# A nanobody interface on a Kocuria DUF35 protein

The binder covers a mixed surface of a DUF35 domain-containing protein from Kocuria: a helical patch bearing a tryptophan, a strand with backbone groups available for pairing, and neighbouring loops and charged side chains.

Target sequence: MVIEVELREWEQQCCGEPFRIGSTVTWKLVARDPGEDSGRPVPGYWAEHHDQTPEHVPHLPVTGVVRSAQALHYAFDEGANPGEMIIRPGSEVAVELDAVPGAGTQLPGCTREHEVLAYRVQLEVADDAVLPVYVPDE

Starting nanobody sequence: ELQLVESGGGLVQAGGSLTVSCAASGFTDTDYIQGWSRQAPGKERELVAYIPPNGSTGYEDTVKGRFTISRDNAKNTLYLQMNSLKPEDTAMYYCARFDAEDLAIRYWGQGTQVTVSG

Here is the predicted structure of the unmutated complex.
Amino acid sequence: MVIEVELREWEQQCCGEPFRIGSTVTWKLVARDPGEDSGRPVPGYWAEHHDQTPEHVPHLPVTGVVRSAQALHYAFDEGANPGEMIIRPGSEVAVELDAVPGAGTQLPGCTREHEVLAYRVQLEVADDAVLPVYVPDE
Amino acid sequence: ELQLVESGGGLVQAGGSLTVSCAASGFTDTDYIQGWSRQAPGKERELVAYIPPNGSTGYEDTVKGRFTISRDNAKNTLYLQMNSLKPEDTAMYYCARFDAEDLAIRYWGQGTQVTVSG
């Protein structure tokens, strides 16, 4: 089966290994309700690399094969508070990638035009793979 | 109101040291990645160092071993100790804060200039 995983760009920059279409990866996944974060769509699964998930929230390693990867670019507008920048609704540009770089020397700058926030990955997992269950975190 | 204010920039000789600070106000201590970015003239802004909520620090390769990020949560202040400074470290330095999970909102300050003369 194929699941959609969002890999946060800062986690990839921090600690991620490079991968490409066809790579086998093992990522610690957290399940979330799909929805929107401040006007952008979010997938039902996130990869995490830093053990920041509370112990009571299910999170577990999942192995799969990368079938597609997109860099998610966004524009930002000034928010209500000084220095606050908020994603411009509808500004997502998904750019297909053959490979995602590992821990790098540069994050996308905080410009109003283009910033990569995350990678959207289609991950093929075994049909009997154990996936984390969603638990509301309130 | 939410604010990030950098200070401590200045002119320093190559090989010298400098500490920049970032005072935060209006933020609750939650799931924020805190970090320093820099922008040299004609270049894109680049991440220099960061602290995720769990305290694991990360550094851009060209500053590893020379720069140290730290925070004082009681004072809501972020620091960047810069040692063995080089002319290529010359840039406007910005502190930044963004939610570890909700990537759609970011905060940054106005910046503090660091100039390294050879």
């Amino acid at each position: 089966m194929v699941i959609e995983v969002e890999l946060r760009e800062w986690e990839q920059q921090c600690c991620g290994e490079p991968f490409r279409i066809g790579s086998t990866v093992t990522w610690k996944l957290v399940a979330r309700d799909p929805g929107e974060d401040s006007g952008r769509p979010v997938p039902g699964y996130w990869a995490e690399h830093h053990d920041q998930t509370p112990e009571h929230v299910p999170h577990l390693p999942v192995t799969g094969v990368v079938r597609s990867a997109q860099a998610l670019h966004y524009a930002f507008d000034e928010g209500a508070n000084p220095g606050e920048m908020i994603i411009r609704p509808g500004s997502e540009v998904a750019v297909e990638l053959d490979a995602v770089p590992g821990a790098g020397t540069q994050l996308p700058g905080c410009t109003r035009e283009h910033e990569v926030l995350a990678y959207r990955v289609q991950l093929e997992v075994a049909d009997d793979a154990v996936l984390p269950v969603y638990v509301p975190d309130e | 109101e939410l604010q990030l204010v950098e200070s401590g920039g200045g002119l320093v000789q190559a090989g010298g040291s400098l500490t920049v600070s970032c005072a935060a106000s209006g933020f609750t201590d939650t799931d924020y990645i805190q970090g320093w970015s820099r922008q040299a003239p004609g270049k894109e802004r680049e991440l220099v160092a960061y602290i995720p909520p769990n305290g694991s620090t990360g550094y851009e390769d060209t500053v590893k071993g020379r720069f140290t990020i730290s925070r004082d949560n009681a004072k809501n202040t972020l620091y960047l100790q810069m040692n063995s400074l080089k002319p290529e470290d010359t840039a406007m330095y910005y502190c930044a804060r963004f939610d570890a999970e909700d990537l759609a909102i970011r905060y940054w300050g106005q910046g503090t200039q660091v100039t390294v003369s050879g």

Every structure and binding effect described here is computed rather than measured. Residues are numbered sequentially along each chain, not by an antibody scheme.

At the start, binder residues 104 to 108, running from CDR3 into the framework, form backbone hydrogen bonds with target Ile87, Met85 and Gly83. Binder Ile33, Pro52, Phe98 and Ala100 gather around target Trp10. Each mutant makes one change to the running best binder, initially this starting design.

## CDR3 along the target strand

The Ala104Asp mutant has predicted binding on par with the running best, and is set aside. Aspartate keeps the backbone hydrogen bond to target Ile87 but loses alanine's packing against that residue and Ser38. A close approach of like charges, between binder Asp102 and target Asp37, also disappears, so the effects may cancel.

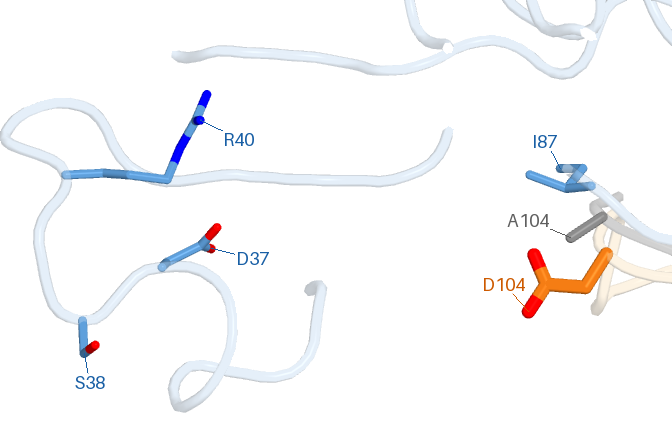
Ala104Asp near target Asp37, Ser38, Arg40 and Ile87, with the old side chain gray, the new one orange and target residues blue. Dashes in these pictures mark polar contacts in a single prediction; some don't hold up in repeat predictions, and the text doesn't count them.

According to the prediction, Ile105Thr makes the binder far better at holding the target, and it is carried forward. Both side chains rest against target Glu84, but the smaller, polar threonine is plausibly a better neighbour for a carboxylate. The binder's N-terminus also gains contacts that may contribute: Glu1 and Gln3 meet target Pro82, and the Leu2 backbone hydrogen-bonds to target Asn81.

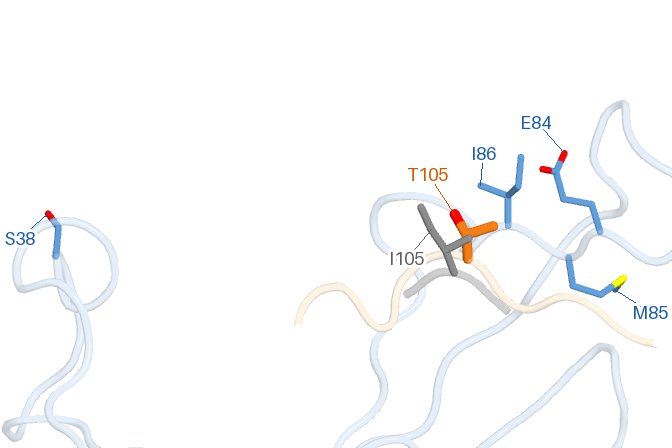
Ile105Thr with target Ser38, Glu84, Met85 and Ile86.

## CDR2 at the helical patch

With Tyr50Trp, the binder likely ranks alongside the running best, so the change is not kept. Tryptophan covers target Gln13 and Cys14 as tyrosine does, but loses the hydrogen bond to the Cys14 backbone. That bond may be worth little, or its loss may be offset by new packing between binder Ala100 and target Trp10.

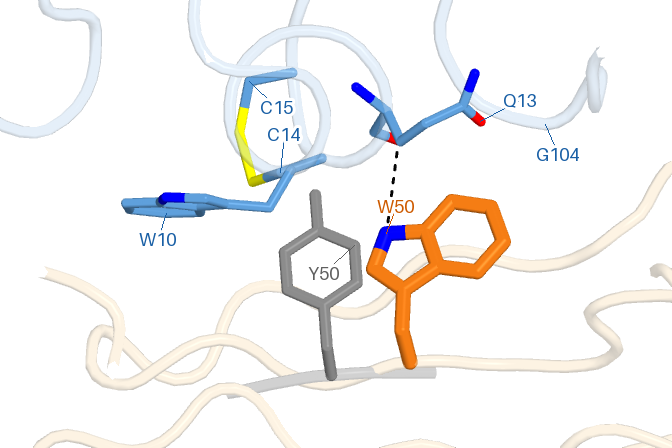
Tyr50Trp beside target Trp10, Gln13 and Cys14.

## CDR3 near target Glu115, Arg8 and Ile87

With Arg106Asn in place, the binder is predicted to underperform the running best by a wide margin. Arginine lies against target Phe76, forms a salt bridge with Glu115 and pairs its backbone with Met85. The mutant cannot be placed reliably on the target, perhaps because asparagine has neither the reach nor the charge for those side-chain contacts.

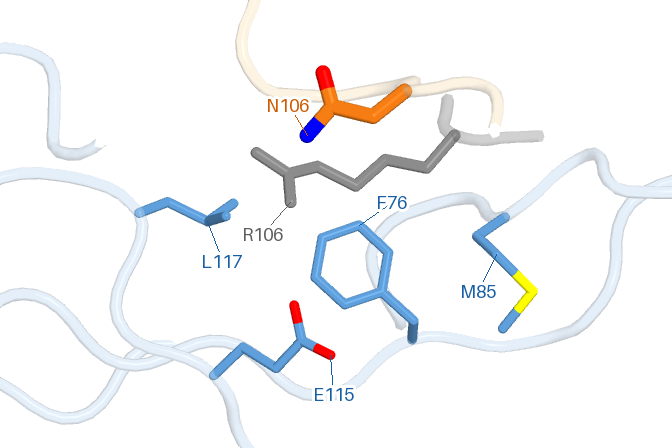
Arg106Asn with target Phe76, Met85, Glu115 and Leu117.

For the Leu103Phe mutant, computed binding is weaker than that of the running best. Leucine touches target Arg8, while phenylalanine also reaches Trp46, Tyr74, Ile87, Leu117 and Ala118, and binder Glu101 gains a salt bridge to Arg8. However, binder Gln3 leaves target Pro82, and binder Glu44 loses its hydrogen bond to the target Gly109 backbone. Fitting the ring in may shift the binder at the expense of its framework contacts.

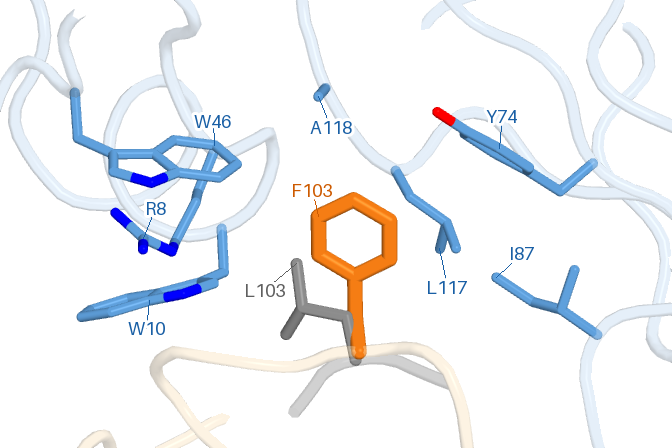
Leu103Phe among target Arg8, Trp46, Tyr74, Ile87 and Leu117.

The prediction is that Leu103Tyr makes the binder worse at holding the target. Tyrosine keeps the contact with target Arg8 and adds Leu117, but binder Glu44 parts from target Pro108 and Gly109, and binder Leu47 from target Gln13. Both aromatic residues thus gain contacts locally and lose them elsewhere, suggesting that a ring is too bulky here. Leucine stays.

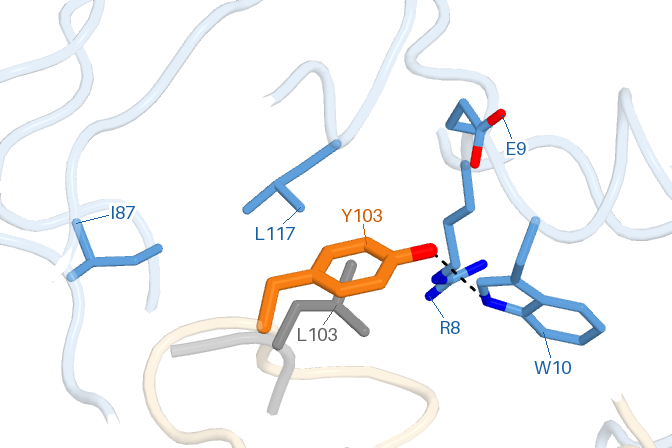
Leu103Tyr near target Arg8, Trp10, Ile87 and Leu117.

With Ala104Asp, now made next to Thr105, the binder likely ranks above the running best, and the change is carried forward. Aspartate and alanine both touch target Ile87 and pair with its backbone. Elsewhere, binder Tyr50 gains target Trp10, while binder Glu1 and Leu103 lose target Pro82 and Arg8, respectively. These contacts do not explain the gain, but the neutral result beside Ile105 suggests that the change depends on its neighbour.

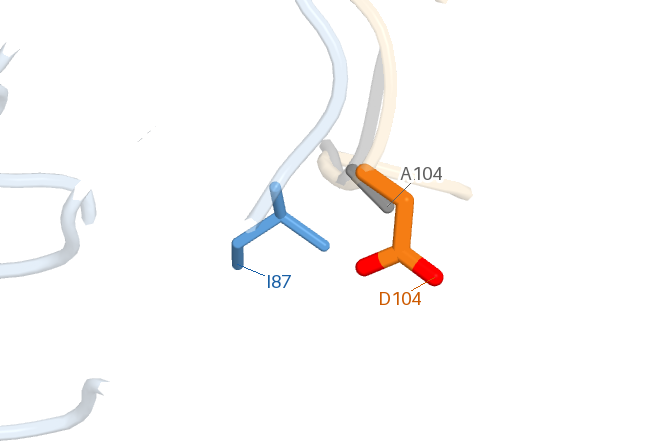
Ala104Asp beside target Ile87.

## Around target Trp10

With Ala100Val in CDR3, the binder matches the running best in predicted binding, and alanine is retained. Alanine only grazes target Arg8 and Trp10, whereas valine settles against Trp10, and binder Glu1 regains target Pro82. The added nonpolar contact brings no evident benefit.

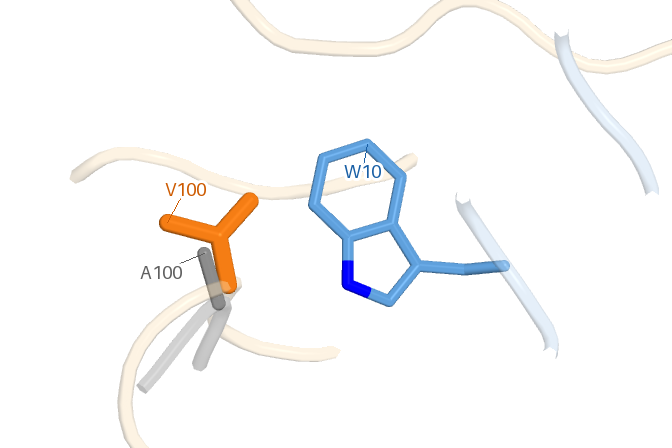
Ala100Val beside target Trp10.

The Ile33Met mutant, changed in CDR1, has modelled binding on par with the running best and is not kept. Either side chain lies against target Trp10, which apparently accepts both hydrophobic shapes. Binder Tyr50 loses Trp10 as the binder Ala100 backbone gains a hydrogen bond to it, and binder Glu1 and Asn54 pick up target Pro82 and His50, respectively.

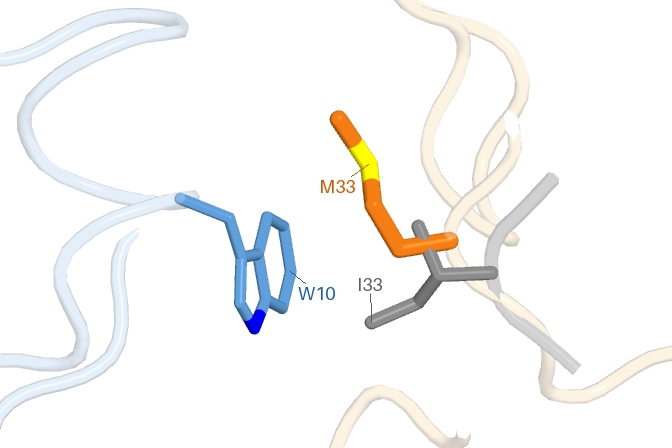
Ile33Met beside target Trp10.

## CDR3 at the target glutamates, and the CDR1 edge

According to the prediction, Arg106Glu makes the binder far worse at holding the target. No dependable bound arrangement emerges, so the explanation is inferred from arginine's contacts. Reversing the charge would replace the salt bridge to target Glu115 with repulsion, and the shorter side chain would probably cover less of target Phe76.

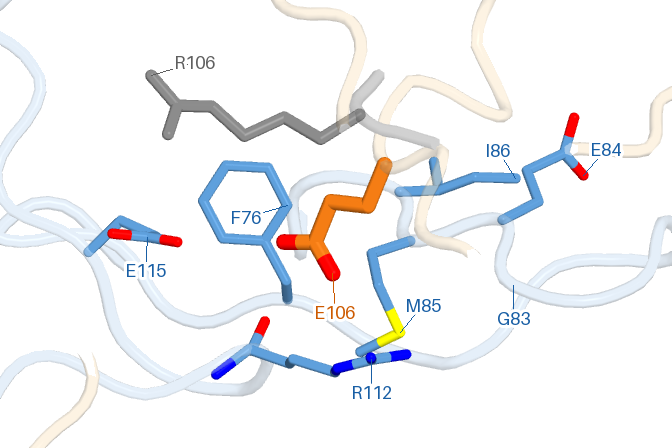
Arg106Glu, laid onto the earlier design's pose, with target Phe76, Met85, Arg112 and Glu115.

With Asp31Asn in CDR1, the binder likely ranks below the running best. Neither residue makes a lasting contact with the target, so there is no local explanation. Binder Glu101 and Leu103 gain contacts with target Arg8, but the framework loses the salt bridge from its Arg45 to target Glu115, and the contacts of its Trp108 and Gly109 with target Arg112. Those distant losses may account for the decline.

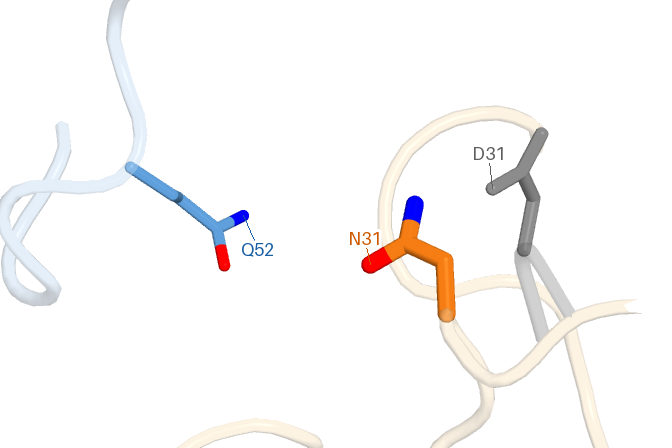
Asp31Asn with target Gln52.

With Tyr107Asp in CDR3, the binder is expected to fall far short of the running best. Tyrosine both leans on target Glu84 and hydrogen-bonds to it, whereas the mutant's position on the target is uncertain. Aspartate removes the ring and would set one carboxylate beside another, probably making a favorable contact repulsive.

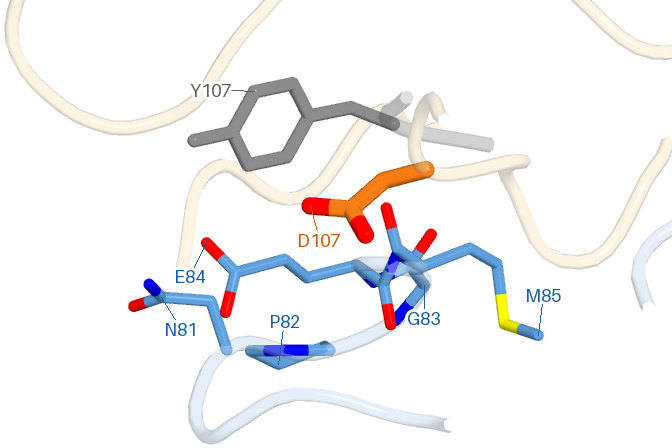
Tyr107Asp, laid onto the earlier design's pose, with target Asn81 through Met85.

## CDR2 between target Trp10 and His50

For the Pro52Met mutant, predicted binding is far weaker than that of the running best. Methionine keeps proline's contact with target Trp10 and adds His50, while binder Ala100 and Leu103 gain target Trp10 and Arg8, respectively. Binder Tyr50 loses Trp10, and binder Gly109 loses its hydrogen bond to target Arg112. This exchange hardly explains so large a drop; proline's rigid ring may be needed to shape CDR2.

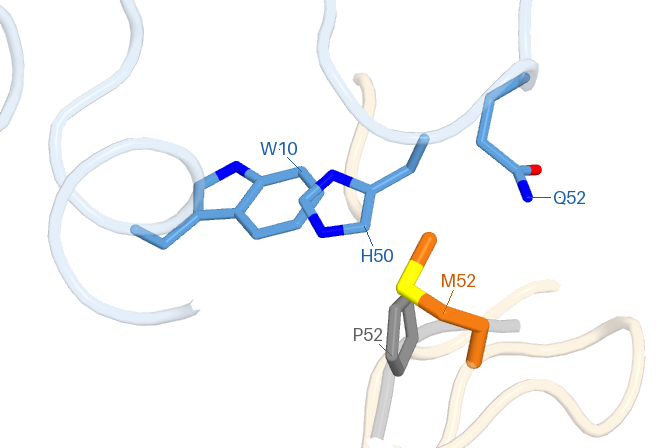
Pro52Met with target Trp10, His50 and Gln52.

## CDR3 against target Phe76

Arg106His is computed to make the binder far worse at holding the target, and yields no trustworthy model of the complex. Histidine is shorter than arginine and mostly uncharged at neutral pH, so it is unlikely to both cover target Phe76 and form the salt bridge with Glu115. A need for length and positive charge together would fit the asparagine, glutamate and histidine results alike.

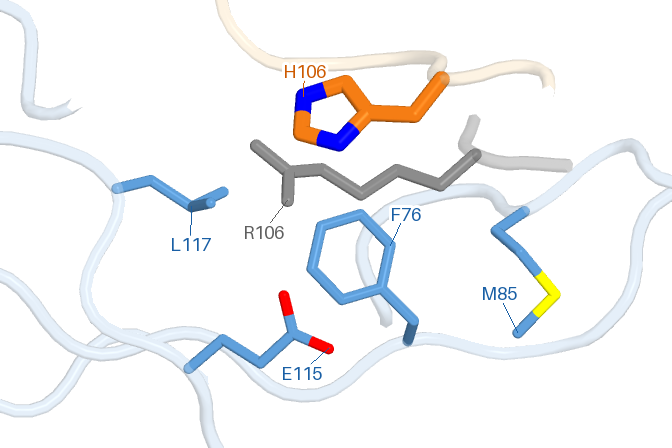
Arg106His with target Phe76, Met85, Glu115 and Leu117.

## CDR2 from the rim to the helical patch

With Ser56Gln, the binder likely ranks alongside the running best, and serine stays. Serine only brushes target His50, while the longer glutamine rests against it. Nothing else changes among the contacts, so this peripheral one appears to add little.

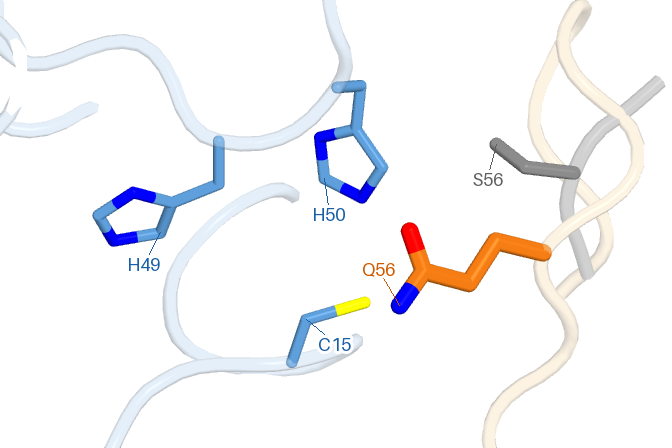
Ser56Gln near target Cys15, His49 and His50.

With Tyr50Met in place, the binder is predicted to outperform the running best, and the change is carried forward. Tyrosine at this stage touches target Trp10 and Gln13; methionine keeps both and adds Cys14. Binder Pro52 also reaches Cys14, and binder Asn54 and Glu1 gain target His50 and Pro82, although the binder Leu47 backbone loses a hydrogen bond to target Gln106. A flexible nonpolar chain may follow this surface more closely than the rigid rings of tyrosine or tryptophan.

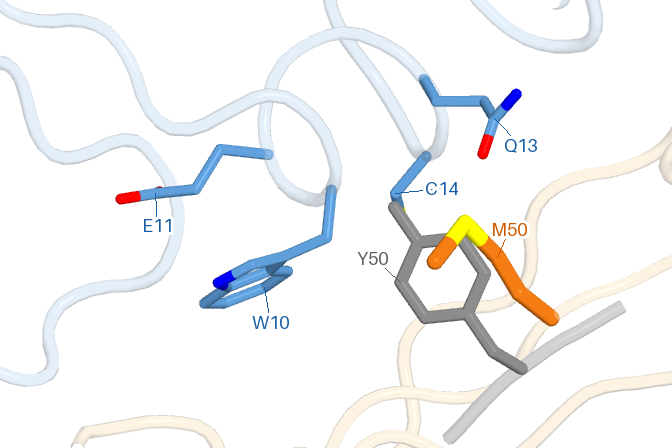
Tyr50Met beside target Trp10, Glu11, Gln13 and Cys14.

## The whole interface

The best design overall combines Tyr50Met, Ala104Asp and Ile105Thr. Its predicted binding is far better than that of the starting nanobody, and its interface is modelled with confidence.

Final nanobody sequence: ELQLVESGGGLVQAGGSLTVSCAASGFTDTDYIQGWSRQAPGKERELVAMIPPNGSTGYEDTVKGRFTISRDNAKNTLYLQMNSLKPEDTAMYYCARFDAEDLDTRYWGQGTQVTVSG

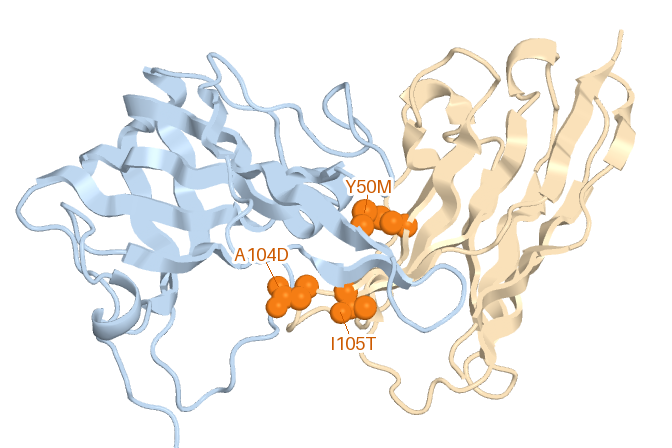
The final complex, with the target pale blue, the binder pale orange and side chains that differ from the start as orange spheres.

The predictions favor a binder whose backbone pairs with target Gly83, Met85 and Ile87. Along that stretch, they call for binder Arg106 against target Phe76 and Glu115, and binder Tyr107 against target Glu84. They prefer small, polar threonine at binder position 105 and, once it is present, aspartate at 104.

Around target Trp10, they favor flexible methionine at binder position 50 and proline at 52. Methionine at 33, valine at 100 and glutamine at 56 are tolerated without predicted gain.

The binder changes they discourage are shorter or non-cationic residues at 106, aspartate at 107, methionine at 52, asparagine at 31 and aromatic rings in place of Leu103. Extra local packing is a poor guide on this surface, particularly when it comes with lost framework contacts to the target loop from Pro108 to Arg112.